# Reading a nanobody interface on a TfoX domain protein

The starting design is a nanobody that sits with its CDR2 and CDR3 loops against strands and loops of its target, a TfoX N-terminal domain-containing protein from Verrucomicrobiota.

Starting design: QVQLQESGGGLVQAGGSLRLSCAASGRTSDVGVMGWFRQAPGKEREFVAAILEFFDTEKYVDSVKGRFTISRDNSKNTVYLEMNSLKPEDTAVYYCGARRSVARPLRTPSNYDYWGQGTQVTVSS

Target: MRDIPFGKTIKIHPLAWLWEPLEGDPSFMLRSMFGGKAAYLDGKLMLFFFKGEESEWRGMCVCTGHEHHESLIADFPALAPHPVLPKWLYLQEEHERFESVAEKIVALARRRDPRLGVIGKPRRKRGKGKRTAERSAPGRRTRRGRDL

Predicted structure:
Amino acid sequence: MRDIPFGKTIKIHPLAWLWEPLEGDPSFMLRSMFGGKAAYLDGKLMLFFFKGEESEWRGMCVCTGHEHHESLIADFPALAPHPVLPKWLYLQEEHERFESVAEKIVALARRRDPRLGVIGKPRRKRGKGKRTAERSAPGRRTRRGRDL
Amino acid sequence: QVQLQESGGGLVQAGGSLRLSCAASGRTSDVGVMGWFRQAPGKEREFVAAILEFFDTEKYVDSVKGRFTISRDNSKNTVYLEMNSLKPEDTAVYYCGARRSVARPLRTPSNYDYWGQGTQVTVSS
């Protein structure tokens, strides 16, 4: 049991119960960014949990590529491309089966289903190195911003 | 804590092209959305395009689809708007906007936290 320090308010993400089963995994990382929580396993971005007020910004995304959409939707018909971020599949919080489907998807991530996960660009470390380069993918700065 | 500076505006004939740049400085690692808006005299500022690079997503207003392209430099501190097949109705001051969260409507100017001072684009017929 953990005591909250006197005078401090801890805000708990309303979907934190979904990623709790992943916290025991040694590769698990959780990052707050862009108004939500990004959950990583094995350095891959697996799931993104929104914290917004509008309906399309409540719930979670399965981080994946377009090539996996049809298969994942066949397994989980509650998923659809996110209306703003259509590369990822979205489970809206208001879906009547949100909790049961979300739990199954988290279990799928825990087992490293190969349709889940994208290799994100690493955030800049505090080290330095030459700024090199970073130009990772050769010639791929297309406006589509794709590539993983 | 984020400063934005647009450049690349100017006078161009209809059918011509321009590339606008938006250089960002300061605490930019927290920026989740960068966008372009435009404002013609007597009109409200309207959405043109946005890039959400972490999410691999680009959005455009319908009137510029196929003509304008938003992109980001590999250094990730500069966003471009490549404008082709320009029309007189594209004449406006173009503003670069930025915000941290993706969890609000993209097309609404009041949801953007940081703005540049604007760059004029004038398309003559």

In CDR2, Phe54 and Phe55 cover a hydrophobic patch, while Glu53 and Asp56 form salt bridges with target Lys121 and Lys87, respectively. In CDR3, Val102 and Ala103 lean on target Trp57. Numbering runs sequentially along each chain, without an antibody scheme. All structures and binding effects here are computed, not measured.

## 1. F54Q

What happens when glutamine replaces binder Phe54?

Prediction: The variant is a poorer predicted binder. The phenyl ring nestles among target Met33, Phe34, Leu45, Phe48 and Trp88, whereas the variant has no reliable placement. A polar amide probably suits this greasy patch badly.

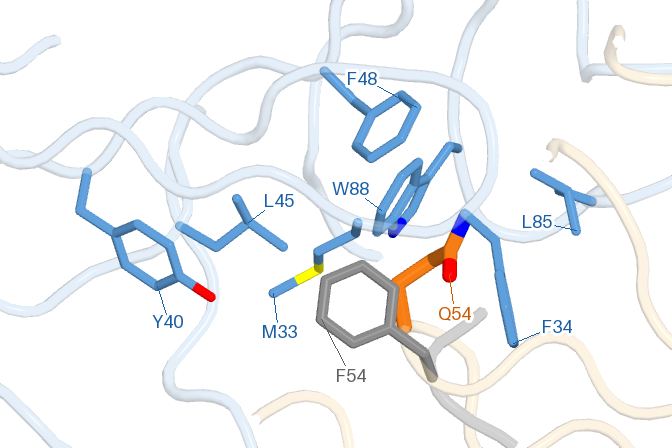
F54Q near Met33, Phe34 and Leu45, with the old side chain gray, the new one orange and target residues blue. The close-ups each come from a single predicted structure, whose polar contacts are dashed; a bond that most other predictions lack is treated as absent in the text.

## 2. D56N and S101Y

How does the binder fare with asparagine at 56 and tyrosine at 101?

Prediction: The calculation disfavors the pair. Asp56 pairs with target Lys87, and Ser101 only grazes target Phe34 and Gly35. The new contacts are uncertain, so either lost charge or added bulk could be responsible.

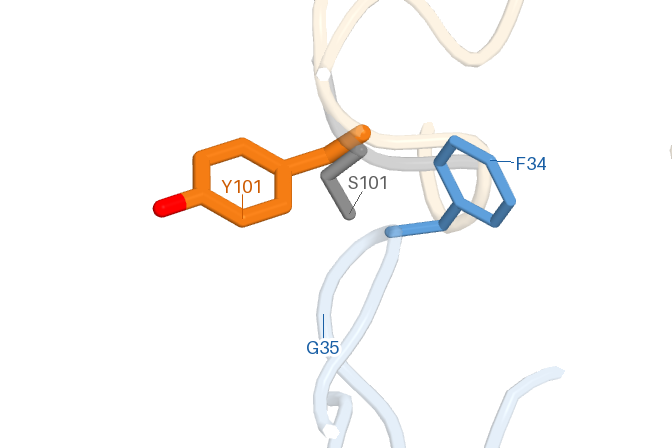
S101Y beside target Phe34 and Gly35.

## 3. F54I and V102I

What if binder positions 54 and 102 both become isoleucine?

Prediction: Modelled affinity falls. Phe54 gives up its ring, and Val102, which touches target Trp57 and shares a backbone hydrogen bond with target Phe34, grows larger. No dependable arrangement emerges. Hydrophobicity alone may not suffice at 54, though neither substitution is isolated.

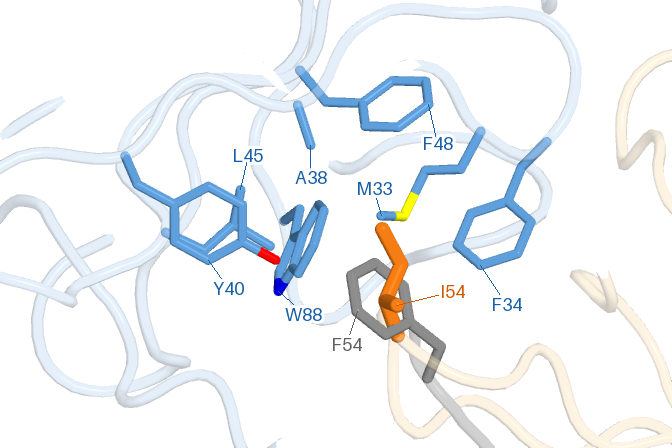
F54I among target Met33, Phe34, Leu45, Phe48 and Trp88.

## 4. T57I

What does isoleucine do in place of binder Thr57?

Prediction: It is expected to hurt. Threonine rests against target Leu85, while the variant cannot be placed with confidence. The longer side chain may need more room than this spot offers.

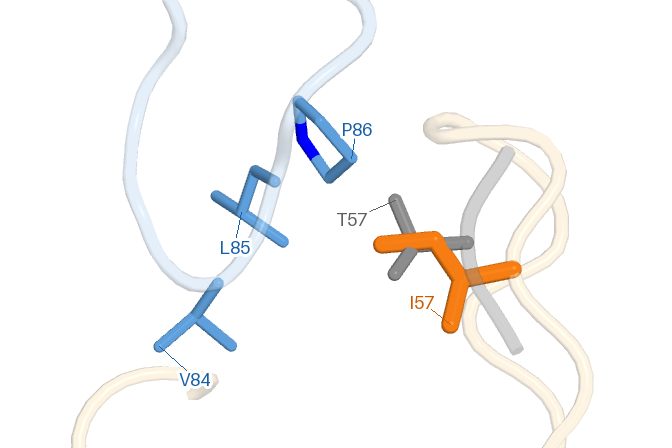
T57I beside target Val84, Leu85 and Pro86.

## 5. S29T and L106N

How do threonine at 29 in CDR1 and asparagine at 106 in CDR3 compare?

Prediction: Together they lower predicted affinity. Ser29 brushes target Phe34, and Leu106 lies against target Val84. The variant's geometry is unresolved, but losing leucine's nonpolar contact is a plausible cost.

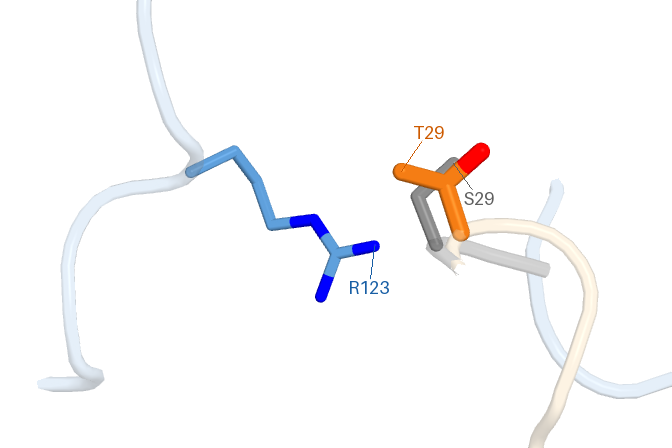
S29T near target Arg123, with the variant laid onto the earlier design's pose.

## 6. D56A and E58N

What follows from neutralizing binder Asp56 and Glu58?

Prediction: The result is a poorer predicted binder. Alanine cannot keep the salt bridge to target Lys87, and no clear binding mode appears. Glu58 has no consistent target partner, making Asp56 the likelier, though unproven, source of the loss.

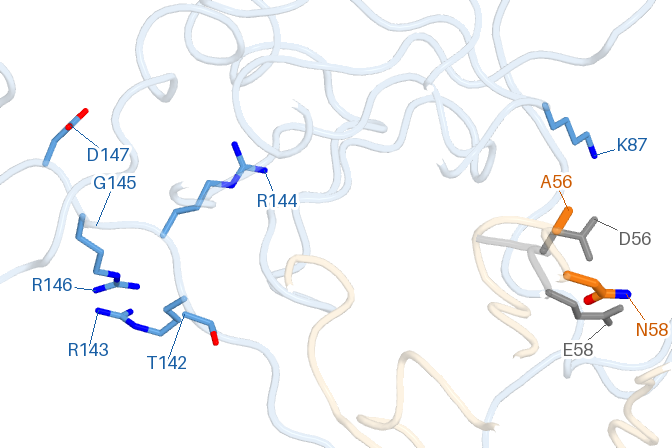
D56A and E58N with target Lys87, Arg143, Arg144 and Arg146.

## 7. S29G and F55S

What if the binder takes glycine at 29 and serine at 55?

Prediction: Computed affinity drops. Ser29 is marginal to the interface, but Phe55 fits against target Phe34, Phe48, Leu85 and Trp88. The new contacts are unknown; removing the ring probably matters more.

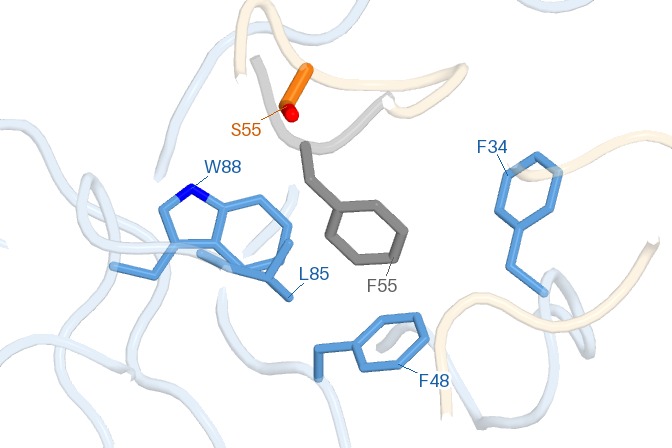
F55S, overlaid on the earlier design's pose, among target Phe34, Phe48, Leu85 and Trp88.

## 8. D56M

How does methionine serve in place of binder Asp56?

Prediction: The substitution is disfavored by the calculation. Methionine has no charge to offer target Lys87, and the variant finds no convincing position. This lone substitution strengthens the inference that the salt bridge matters.

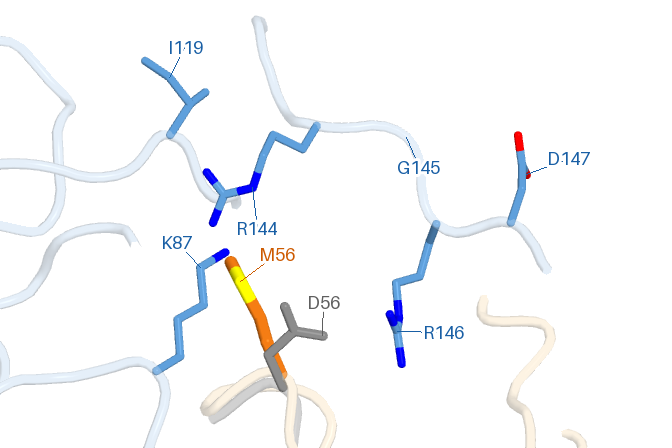
D56M near target Lys87, Ile119 and Arg144.

## 9. F55Y

What does adding a hydroxyl to binder Phe55 do?

Prediction: Expected affinity declines. The original ring has hydrophobic neighbors, including target Phe48 and Trp88, and tyrosine's placement is doubtful. Burying a hydroxyl without a hydrogen-bond partner could be the penalty.

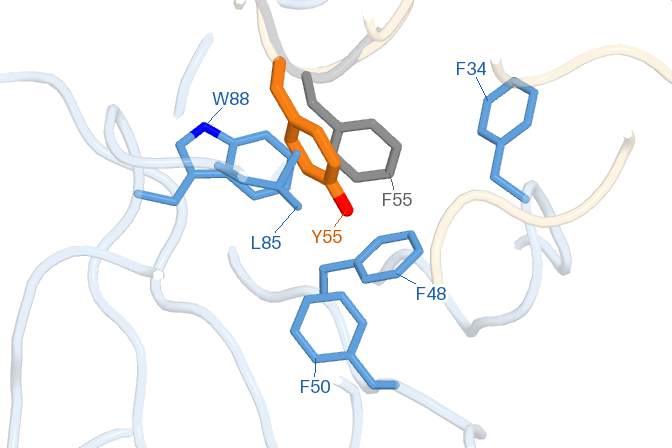
F55Y, superimposed on the earlier design's pose, with target Phe34, Phe48, Phe50, Leu85 and Trp88.

## 10. T57V

What happens when valine replaces binder Thr57?

Prediction: Modelled affinity rises sharply, and this becomes the best design so far. Valine keeps the contact with target Leu85, swapping a hydroxyl for a methyl. Unlike isoleucine, it preserves threonine's size, which suggests a snug nonpolar site.

The binder also shifts: its Phe54 leaves target Phe48 and Trp88, and its Lys59 loses a hydrogen bond to the target Val84 backbone. The contacts alone do not explain so large a gain.

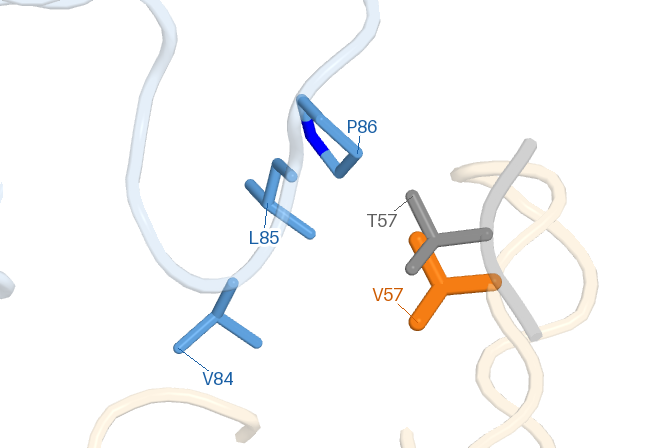
T57V beside target Val84, Leu85 and Pro86.

## 11. A103D and R104G

With Val57 retained, how do aspartate at 103 and glycine at 104 affect the binder?

Prediction: The calculation favors the pair, and both carry forward. Ala103 touches target Phe50 and Trp57; Asp103 instead meets target Gly52, Glu53 and Trp57 and hydrogen-bonds to the backbone of target Glu53 and Glu54. As the binder moves, its Val102 gains a backbone hydrogen bond to target Trp57.

Position 104 only skims the target before and after. Glycine may let the loop adjust, but the two contributions cannot be separated.

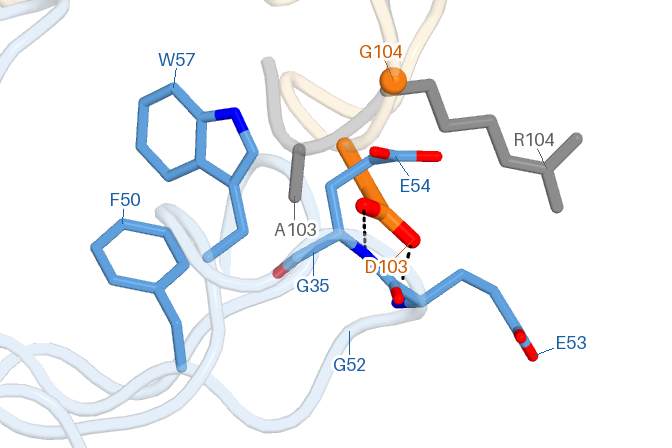
A103D and R104G with target Phe50, Gly52, Glu53, Glu54 and Trp57.

## 12. F54V and V102A

What if binder Phe54 becomes valine and Val102 becomes alanine?

Prediction: This is a far poorer predicted binder than the best design so far. There, Phe54 contacts target Met33, Phe34 and Leu45, and Val102 contacts target Phe50 and Trp57. The variant has no trustworthy fit, perhaps because smaller side chains leave both surfaces underfilled.

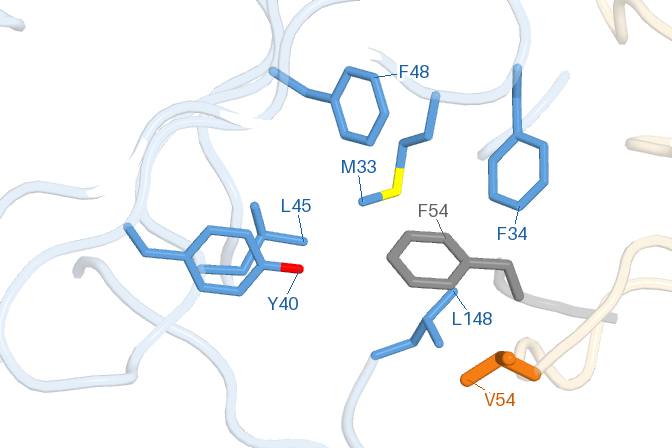
F54V, laid onto the earlier design's pose, near target Met33, Phe34 and Leu45.

## 13. S29F and D113E

How does the binder respond to phenylalanine at 29 and glutamate at 113?

Prediction: The pair is expected to help and joins the best design so far. The binder repositions, and where Ser29 scarcely reaches target Phe34, Phe29 lies against target Lys125, whose long aliphatic stem can support a ring. Neither residue at 113 holds a steady target contact, so Phe29 is the likelier contributor, though it is not tested alone.

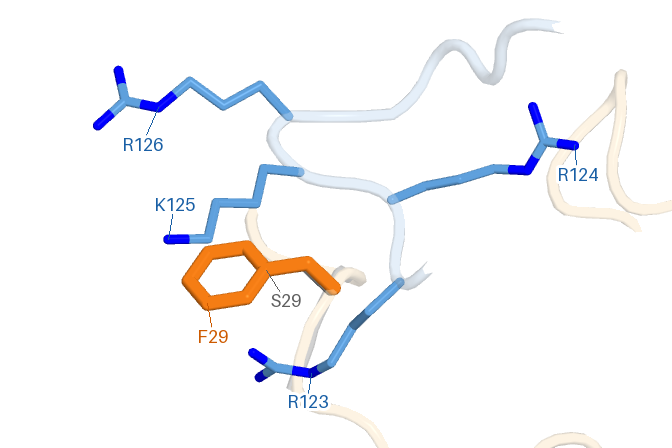
S29F near target Arg123, Arg124, Lys125 and Arg126, with the old binder laid onto the new pose.

## 14. V57L and R107A

What do leucine at 57 and alanine at 107 bring to the binder?

Prediction: Computed affinity falls steeply. Val57 sits against target Leu85, Arg107 has no lasting target contact, and the variant's placement is unclear. Crowding at 57 would agree with the isoleucine result, although removing arginine may also count.

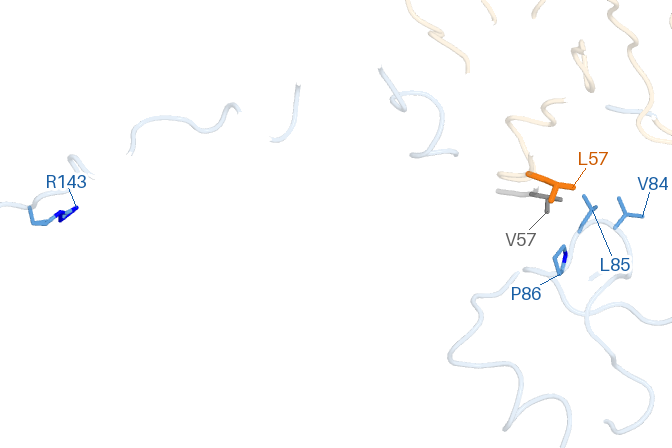
V57L beside target Val84, Leu85, Pro86 and Arg143.

## 15. F29S and G104I

What if binder position 29 returns to serine while 104 becomes isoleucine?

Prediction: The calculation disfavors this variant, so neither substitution is kept. Ser29 gives up target Lys125 for glancing contacts with target Phe34 and Arg146, and Ile104 merely brushes target Trp57. The binder shifts, losing the hydrogen bonds from Val102 to target Trp57 and from Asp103 to the target backbone. Isoleucine may restrict the loop, but either substitution could contribute.

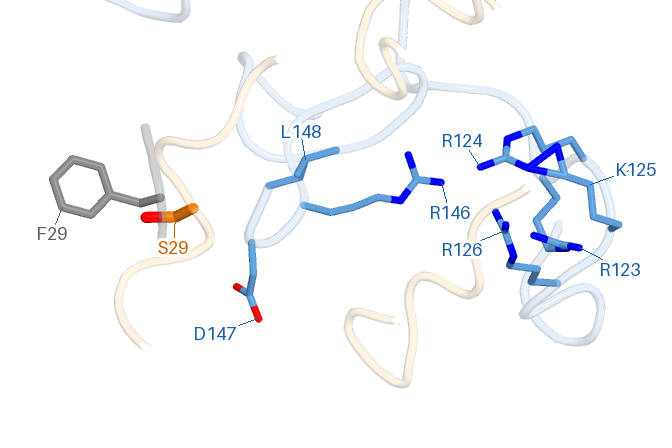
F29S near target Arg123, Lys125 and Arg146.

## What the target wants

The best design overall carries S29F, T57V, A103D, R104G and D113E. It is a far better predicted binder than the start, with a confidently modelled interface.

Final design: QVQLQESGGGLVQAGGSLRLSCAASGRTFDVGVMGWFRQAPGKEREFVAAILEFFDVEKYVDSVKGRFTISRDNSKNTVYLEMNSLKPEDTAVYYCGARRSVDGPLRTPSNYEYWGQGTQVTVSS

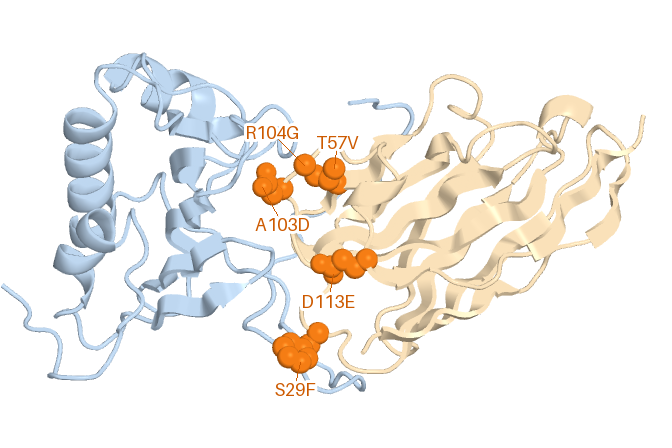
The whole final complex, with the target pale blue, the binder pale orange and side chains that differ from the start as orange spheres.

In CDR2, the predictions favor phenylalanines at 54 and 55 over the hydrophobic patch, and a compact, nonpolar valine at 57 against target Leu85. Acidic residues flank the rings: binder Asp56 pairs with target Lys87 and Lys121, and binder Glu53, never varied, also reaches Lys121.

In CDR3, they favor Val102 against target Phe50 and Trp57, followed by Asp103 and Gly104. The aspartate bonds to the target backbone despite the nearby like charge of target Glu53, while binder Pro105 rests on target Glu54. In CDR1, they favor a ring at 29 beside target Lys125. These CDR1 and CDR3 preferences rest on paired substitutions and are less certain.

The calculations argue against shrinking the CDR2 rings or making them polar, neutralizing Asp56, and going larger than valine at 57.